User: The target is an anti-anti-sigma factor from Burkholderiales, and the site mixes greasy side chains with acidic and polar ones. How can a nanobody cover the former without leaving the latter buried and unpaired?

Target: MLILPATITSREARDTQRMLSSALQQEAKAPGEAEVTVDASGLQRFDSAALAVLLECQRLAKAWGKGFVVRHAPSKLSDLARLYGVDTLLMPVAEPAPERVA

Starting nanobody: QVQLVESGGGVVQTGDSLMLSCTVSGHISNNYRLGWFRQTPRKQREFVAAILWSRDITIYGNSVKGRFTVSRDNAKNMVYLRMNSLKPEDTAVYFCAVARVVSVRQVPPEDYFYWGQGTQVTVSS

This is the structural model for those sequences.
């Protein structure tokens, strides 16, 4: 499991992406997991650079044959991802609409 | 910025227990991990234990697993290393260090960016 830091703006993005890519490579070498999970619950300050970092992580995970999912994203991050059209790629488990069944 | 000061080192006998403390000055982010390393002359630093500041996740080196316990006190900004069943092989300078948490796995020493000055632990036979 990867863990996002509290702040990812354009100022932090390069270093953050470098650290996450290194940790992701270690996750990809680990046996038994088909999917790399990123815990975003600690993220507090960010701009669109946070999406760029996460998209690069998703690209690397795919290159290593792993699934990729961001969990516990702040609503503002989810909204930003939807605005840029990448929410289903980064956060593929959206809360489903209630199914009308008995 | 943070500064780290280790304390509690000393000379003890084989089988004794000792508790090291690491006092952290400055703001501790919930994104930090605090690690304990040790070094003997002519050897590279050895990972001992680490704790994620915002989580109850601890990681131990194989040579200390079951004997050492890392813990923290957020109110005092302190991390502790309780060392039980000490052996002469545990004689070393012990360092407290900080890295960012980007995963739940142990990271190499190169990812630690703040280091303390170290405290000497000597275990007599």
């Amino acid at each position: 499991m990867l863990i996002l830091p509290a702040t990812i703006t354009s100022r932090e993005a390069r270093d953050t992406q470098r650290m996450l890519s290194s940790a992701l490579q270690q996750e990809a070498k680990a046996p038994g997991e088909a999917e790399v999970t990123v815990d975003a619950s600690g993220l507090q300050r960010f701009d669109s650079a946070a999406l760029a970092v996460l998209l690069e992580c998703q690209r690397l995970a795919k290159a290593w044959g792993k699934g990729f999912v961001v969990r516990h994203a702040p609503s503002k991050l989810s909204d930003l991802a939807r605005l840029y059209g990448v929410d289903t790629l980064l956060m593929p488990v959206a809360e489903p609409a209630p199914e009308r069944v008995a | 910025q943070v500064q780290l000061v280790e304390s509690g080192g000393g000379v003890v006998q084989t089988g004794d227990s000792l508790m090291l403390s690491c006092t952290v000055s400055g703001h501790i982010s919930n994104n930090y991990r605090l690690g304990w390393f040790r070094q003997t002359p002519r050897k590279q630093r050895e990972f001992v234990a680490a704790i994620l500041w915002s989580r109850d996740i601890t990681i131990y080196g194989n040579s200390v697993k079951g004997r050492f316990t890392v813990s923290r006190d957020n109110a005092k900004n302190m991390v502790y290393l309780r060392m039980n069943s000490l052996k002469p092989e545990d004689t070393a300078v012990y360092f407290c260090a900080v890295a960012r948490v980007v995963s739940v796995r142990q990271v190499p020493p190169e990812d630690y960016f703040y280091w303390g000055q170290g405290t000497q632990v000597t275990v007599s036979s």

Model: We can explore that through substitutions, comparing each variant with the parent, the best design so far. All structures and binding changes here are computed, not measured. Numbering runs sequentially along each chain, without an antibody scheme.

User: The starting nanobody has no reliable pose, so its contacts are unknown. Do L52F in CDR2 and V104T in CDR3 improve affinity?

Model: Yes, predicted affinity improves, and both carry forward. F52 grazes target I3, while T104 packs against target M1 and hydrogen-bonds to its backbone. That pairing may anchor CDR3, though either substitution could be responsible.

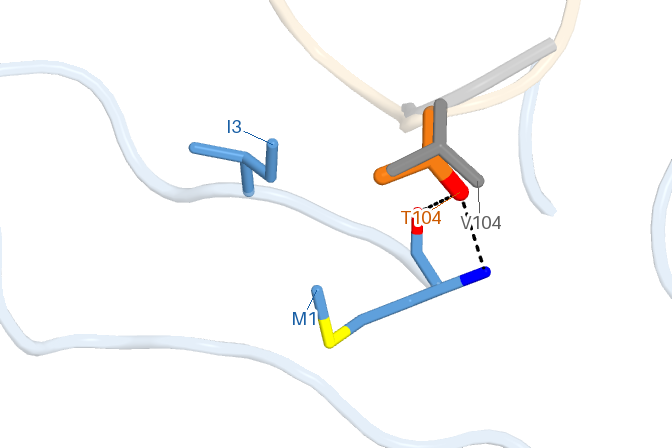
V104T beside target M1 and I3, with the old side chain gray, the new orange and target residues blue. The close-ups each come from a single predicted structure, whose polar contacts are dashed; the description keeps to bonds found in a majority of the models.

User: P108 in CDR3 makes no lasting target contact. Is P108G worse than the parent?

Model: Yes, it is predicted to be worse, with no dependable pose. Glycine may loosen the loop.

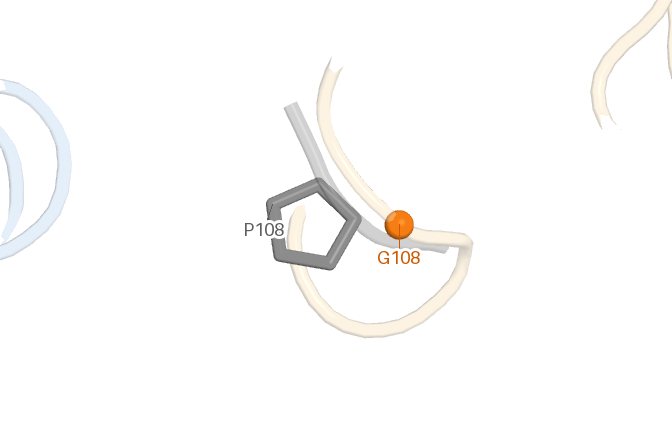
P108G laid onto the parent's pose, with no target residue close enough to draw.

User: In CDR2, S54 has no stable contact, while R55 touches target I3 and forms a salt bridge with D39. What is the expected change for S54Y and R55S together with P108G?

Model: A large increase in predicted affinity, making this the parent. Y54 packs against target A6, S55 brushes I3, S41 and G42, and G108 stays clear. Binder N30 gains contacts with target P5 and A6, while V101 leaves I3. Better loop contact may outweigh the lost salt bridge, but the credit is shared.

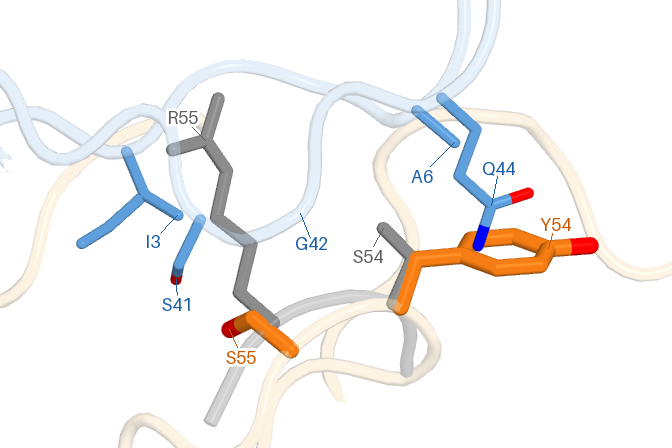
R55S and S54Y near target I3, A6, S41 and G42, with the old binder laid onto the new pose.

User: Y54 rests on target A6, and T104 holds M1 and I3. Do Y54K and T104R improve binding?

Model: No, predicted binding is much worse, and no convincing pose emerges. Long, charged side chains may suit these largely nonpolar contacts poorly.

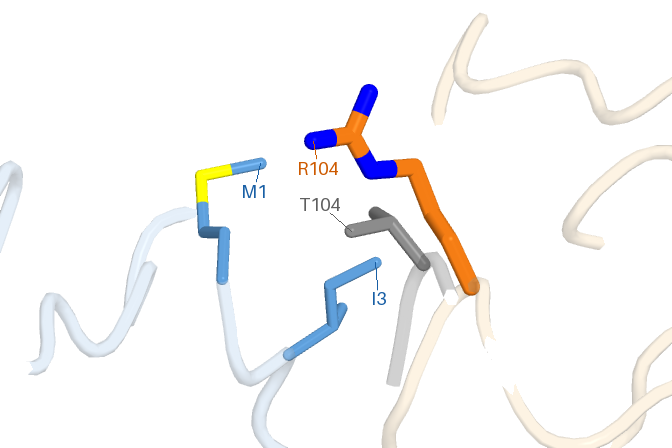
T104R with target M1 and I3.

User: S55 only skims target I3, S41 and G42. Does S55D raise affinity?

Model: No, predicted affinity drops. D55 packs against target G42, but the binder's N30 loses P5 and its I57 loses M1. Aspartate may be unwelcome near target D39, which R55 once paired with.

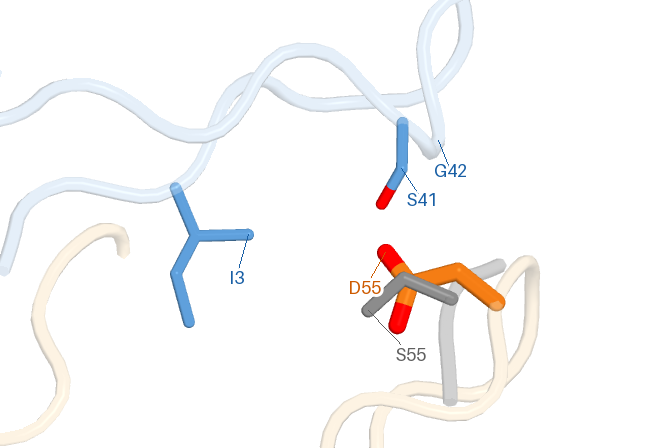
S55D with target I3, S41 and G42.

User: N31 in CDR1 and R100 in CDR3 touch target M19, R100 also pairs with D15, and Y54 touches A6. Is the N31D, Y54F, R100L variant worse than the parent?

Model: Yes, far worse in the prediction, with an uncertain pose. Adding an acid and removing a base near target D15 could be costly, though Y54's lost hydroxyl may also matter.

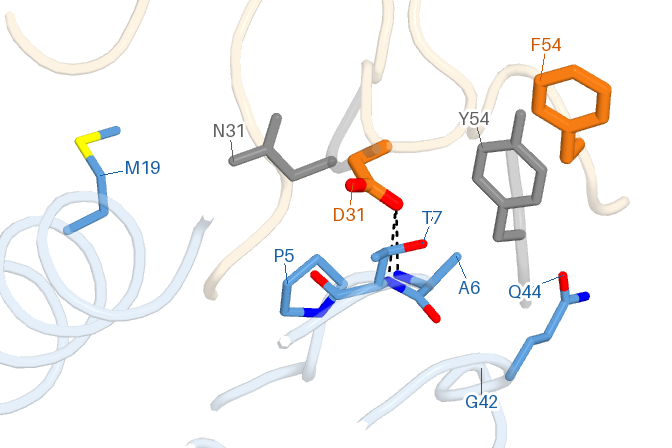
N31D and Y54F near target P5, A6, T7 and M19.

User: N30 packs along target P5 to T7 with backbone hydrogen bonds, F52 touches I3, and Q106 in CDR3 has no regular partner. What should we expect from N30D, F52L and Q106N?

Model: A large decrease in predicted affinity. D30 keeps target A6 and pairs with R45 but loses the hydrogen bonds, perhaps partly because aspartate lacks asparagine's side-chain donor. L52 still touches I3, and N106 remains unengaged.

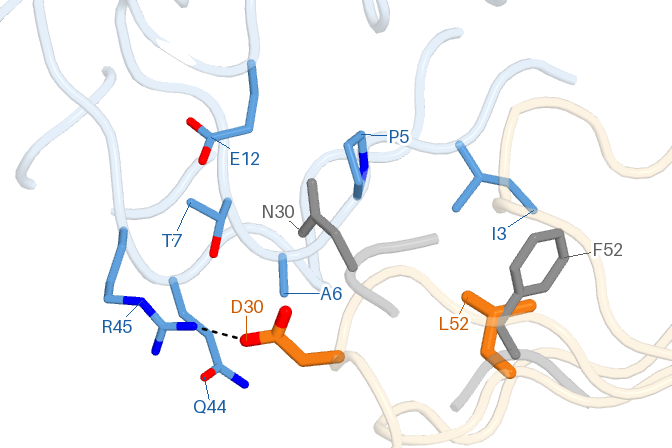
N30D and F52L near target I3, A6, T7 and R45.

User: Does F52L alone, at that contact with target I3, improve binding?

Model: No, it makes predicted binding much worse, so it could account for the previous loss. L52 reaches I3, but binder N30 loses target P5 and I57 loses M1, despite new polar contacts from CDR3. The ring may help position neighboring loops.

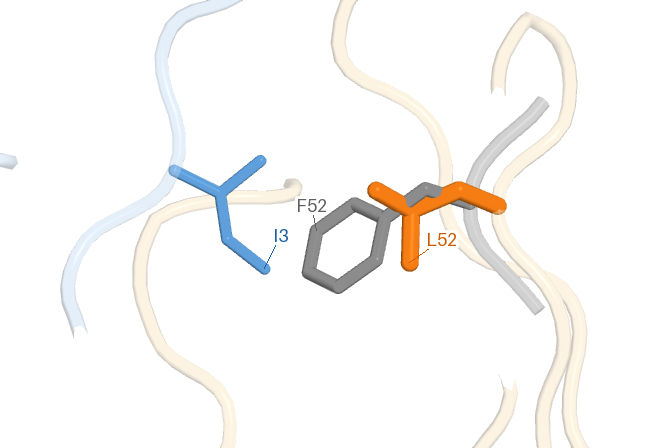
F52L with target I3.

User: D111 in CDR3 has no persistent target contact. Can you tell me whether D111N improves affinity?

Model: Yes, predicted affinity improves, and this becomes the parent. N111 makes no lasting contact either, so contacts don't explain it. Removing negative charge might help against an acidic site.

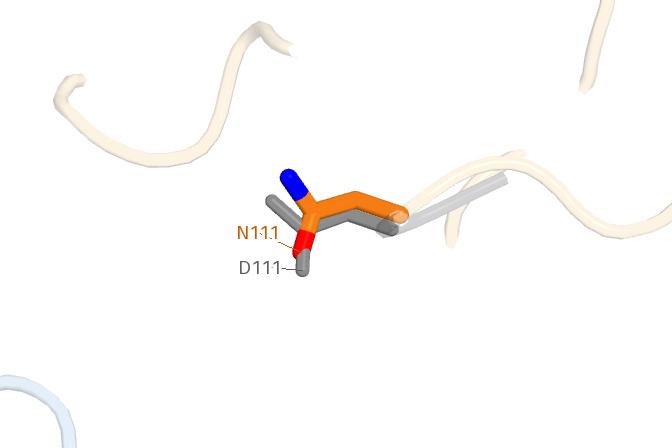
D111N, with no target residue within drawing range.

User: Y54 sits on target A6, and S103 in CDR3 lightly touches M1, L2, I3, A23 and E27. Is Y54D with S103R worse than the parent?

Model: Yes, it is predicted to be much worse. R103 packs against target L2 and Q26 and forms a salt bridge with E27, and D54 still touches A6. However, binder N30 loosens from A6 and I57 leaves M1. The new bridge apparently cannot offset the disruption, whichever substitution causes it.

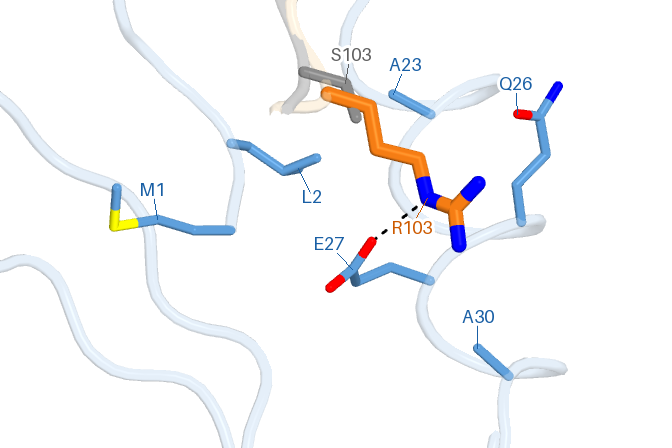
S103R with target L2, Q26 and E27.

User: I57 in CDR2 covers target M1, I3 and D39. V102 in CDR3 pairs with I3's backbone and packs against M19 and L20. What is the expected change for I57P and V102I?

Model: A large decrease in predicted affinity. I102 keeps those contacts and adds target P5, but P57 loses D39, and N30 loosens from A6. Proline may distort CDR2, or the larger isoleucine may crowd the interface.

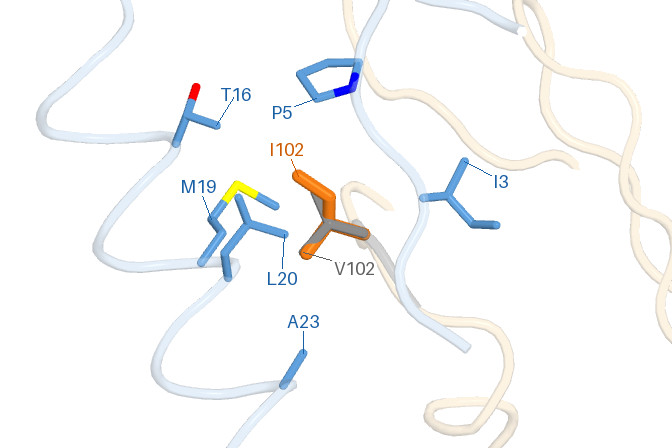
V102I with target I3, P5, M19 and L20.

User: Returning to F52 against target I3, does F52A improve binding?

Model: No, predicted binding worsens. A52 no longer reaches I3, consistent with the ring being useful. The contacts don't explain why alanine costs less than leucine.

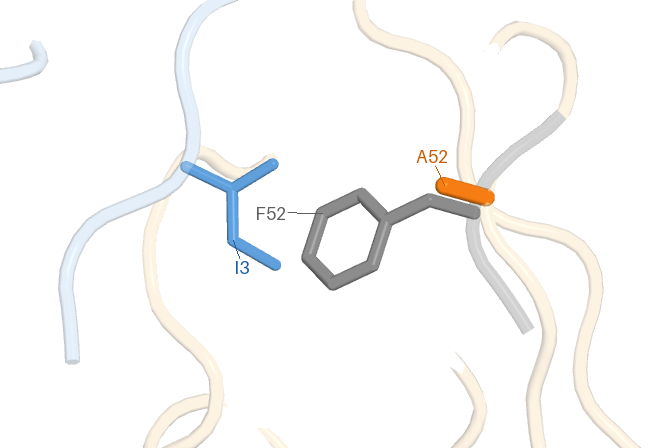
F52A with target I3.

User: N31 touches only target M19. Does N31Y raise affinity?

Model: Yes, predicted affinity rises, and the substitution is kept. Y31 packs against target P5, T16 and M19 and hydrogen-bonds to T16. Covering nonpolar surface while pairing a polar group probably outweighs N30's reduced contact with A6.

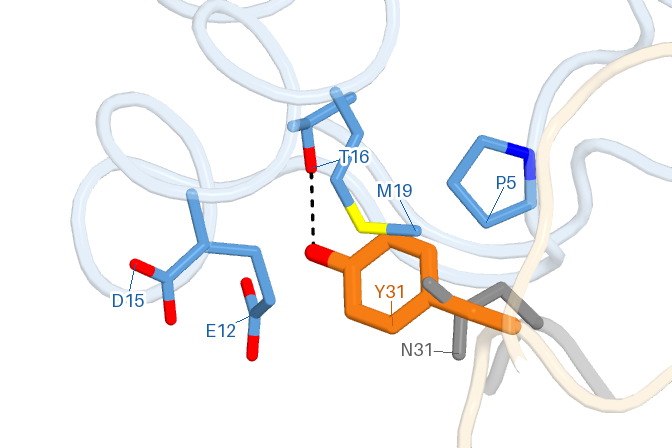
N31Y with target P5, T16 and M19.

User: I57 lies against target M1, I3 and D39. Is I57K worse than the parent?

Model: Yes, worse in the model. K57 keeps M1 and I3 but loses D39 instead of forming a salt bridge, and binder T104 stops packing against M1. A branched hydrophobic residue seems to fit better.

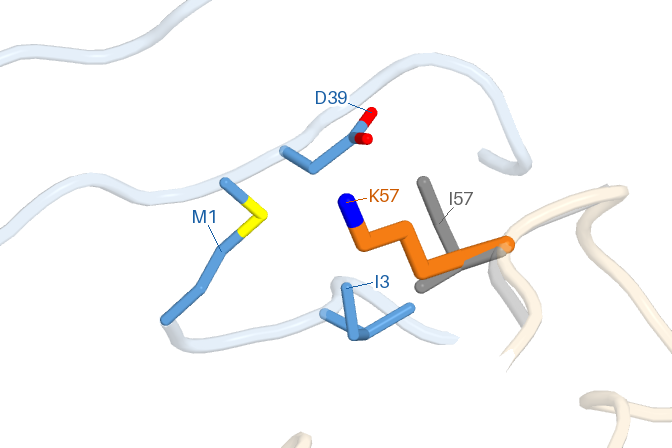
I57K with target M1, I3 and D39.

User: S103 makes glancing contacts with the target's N-terminus, A23 and E27. What change is expected from S103D?

Model: A large decrease in predicted affinity. D103 packs against target L2 but sits close to E27, so repulsion is the likely cause.

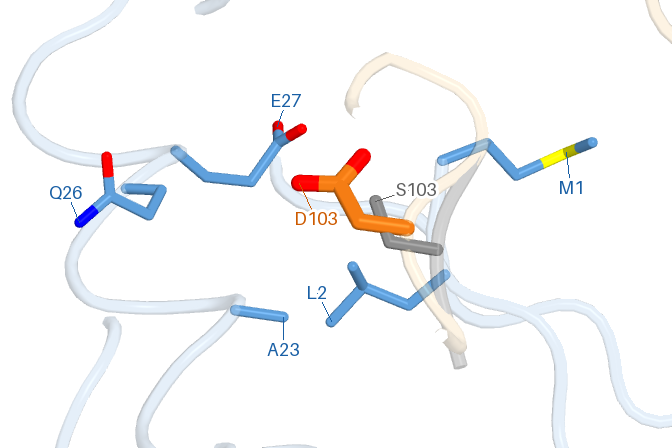
S103D with target L2 and E27.

User: I28 in CDR1 and A99 and F113 in CDR3 lack steady target contacts. Do I28T, A99S and F113D improve binding?

Model: No, predicted binding is much worse. The new residues also stay clear of the target, yet N30 loses P5 and hydrogen bonds to A6 and T7, while binder Y32 picks up P5 and M19. The original nonpolar residues may support the loops from within.

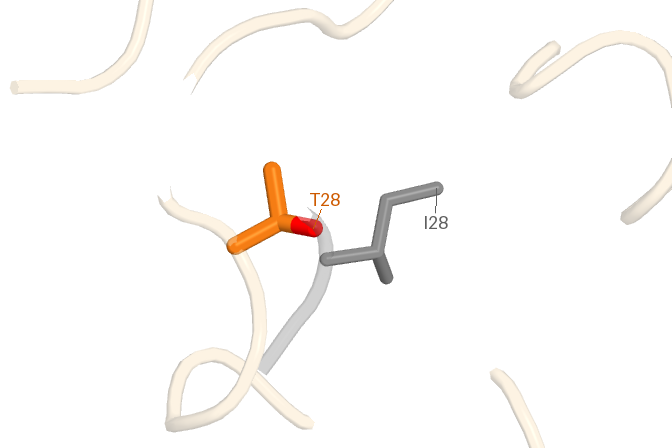
I28T, with no target residue near enough to show.

User: Which design comes out best, and what does this target want?

Model: The N31Y variant, which also carries L52F, S54Y, R55S, V104T, P108G and D111N. It is predicted to bind far better than the start, with a confidently modelled interface.

Final nanobody: QVQLVESGGGVVQTGDSLMLSCTVSGHISNYYRLGWFRQTPRKQREFVAAIFWYSDITIYGNSVKGRFTVSRDNAKNMVYLRMNSLKPEDTAVYFCAVARVVSTRQVGPENYFYWGQGTQVTVSS

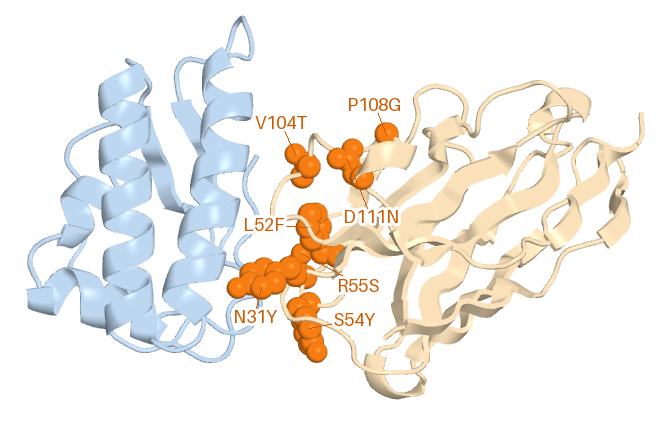
The final complex, with the target pale blue, the binder pale orange and side chains differing from the start as orange spheres.

The predictions favor backbone pairing with the target's N-terminal stretch: binder T104 with M1, V102 with I3, and N30 with A6 and T7. Around that they favor nonpolar packing, with an aromatic F52 and a branched I57 on target I3, and V102 on M19 and L20. Tyrosine suits position 31, where it spans target P5, T16 and M19, and accompanies the best designs at 54, on A6. Binder R100 also packs against M19, and R105 pairs with E27.

They favor serine over aspartate at binder positions 55 and 103, and asparagine over aspartate at 111. They argue against adding acids near target E27 or D39, shrinking F52, putting lysine at 57, or assuming that residues without target contacts are free to change.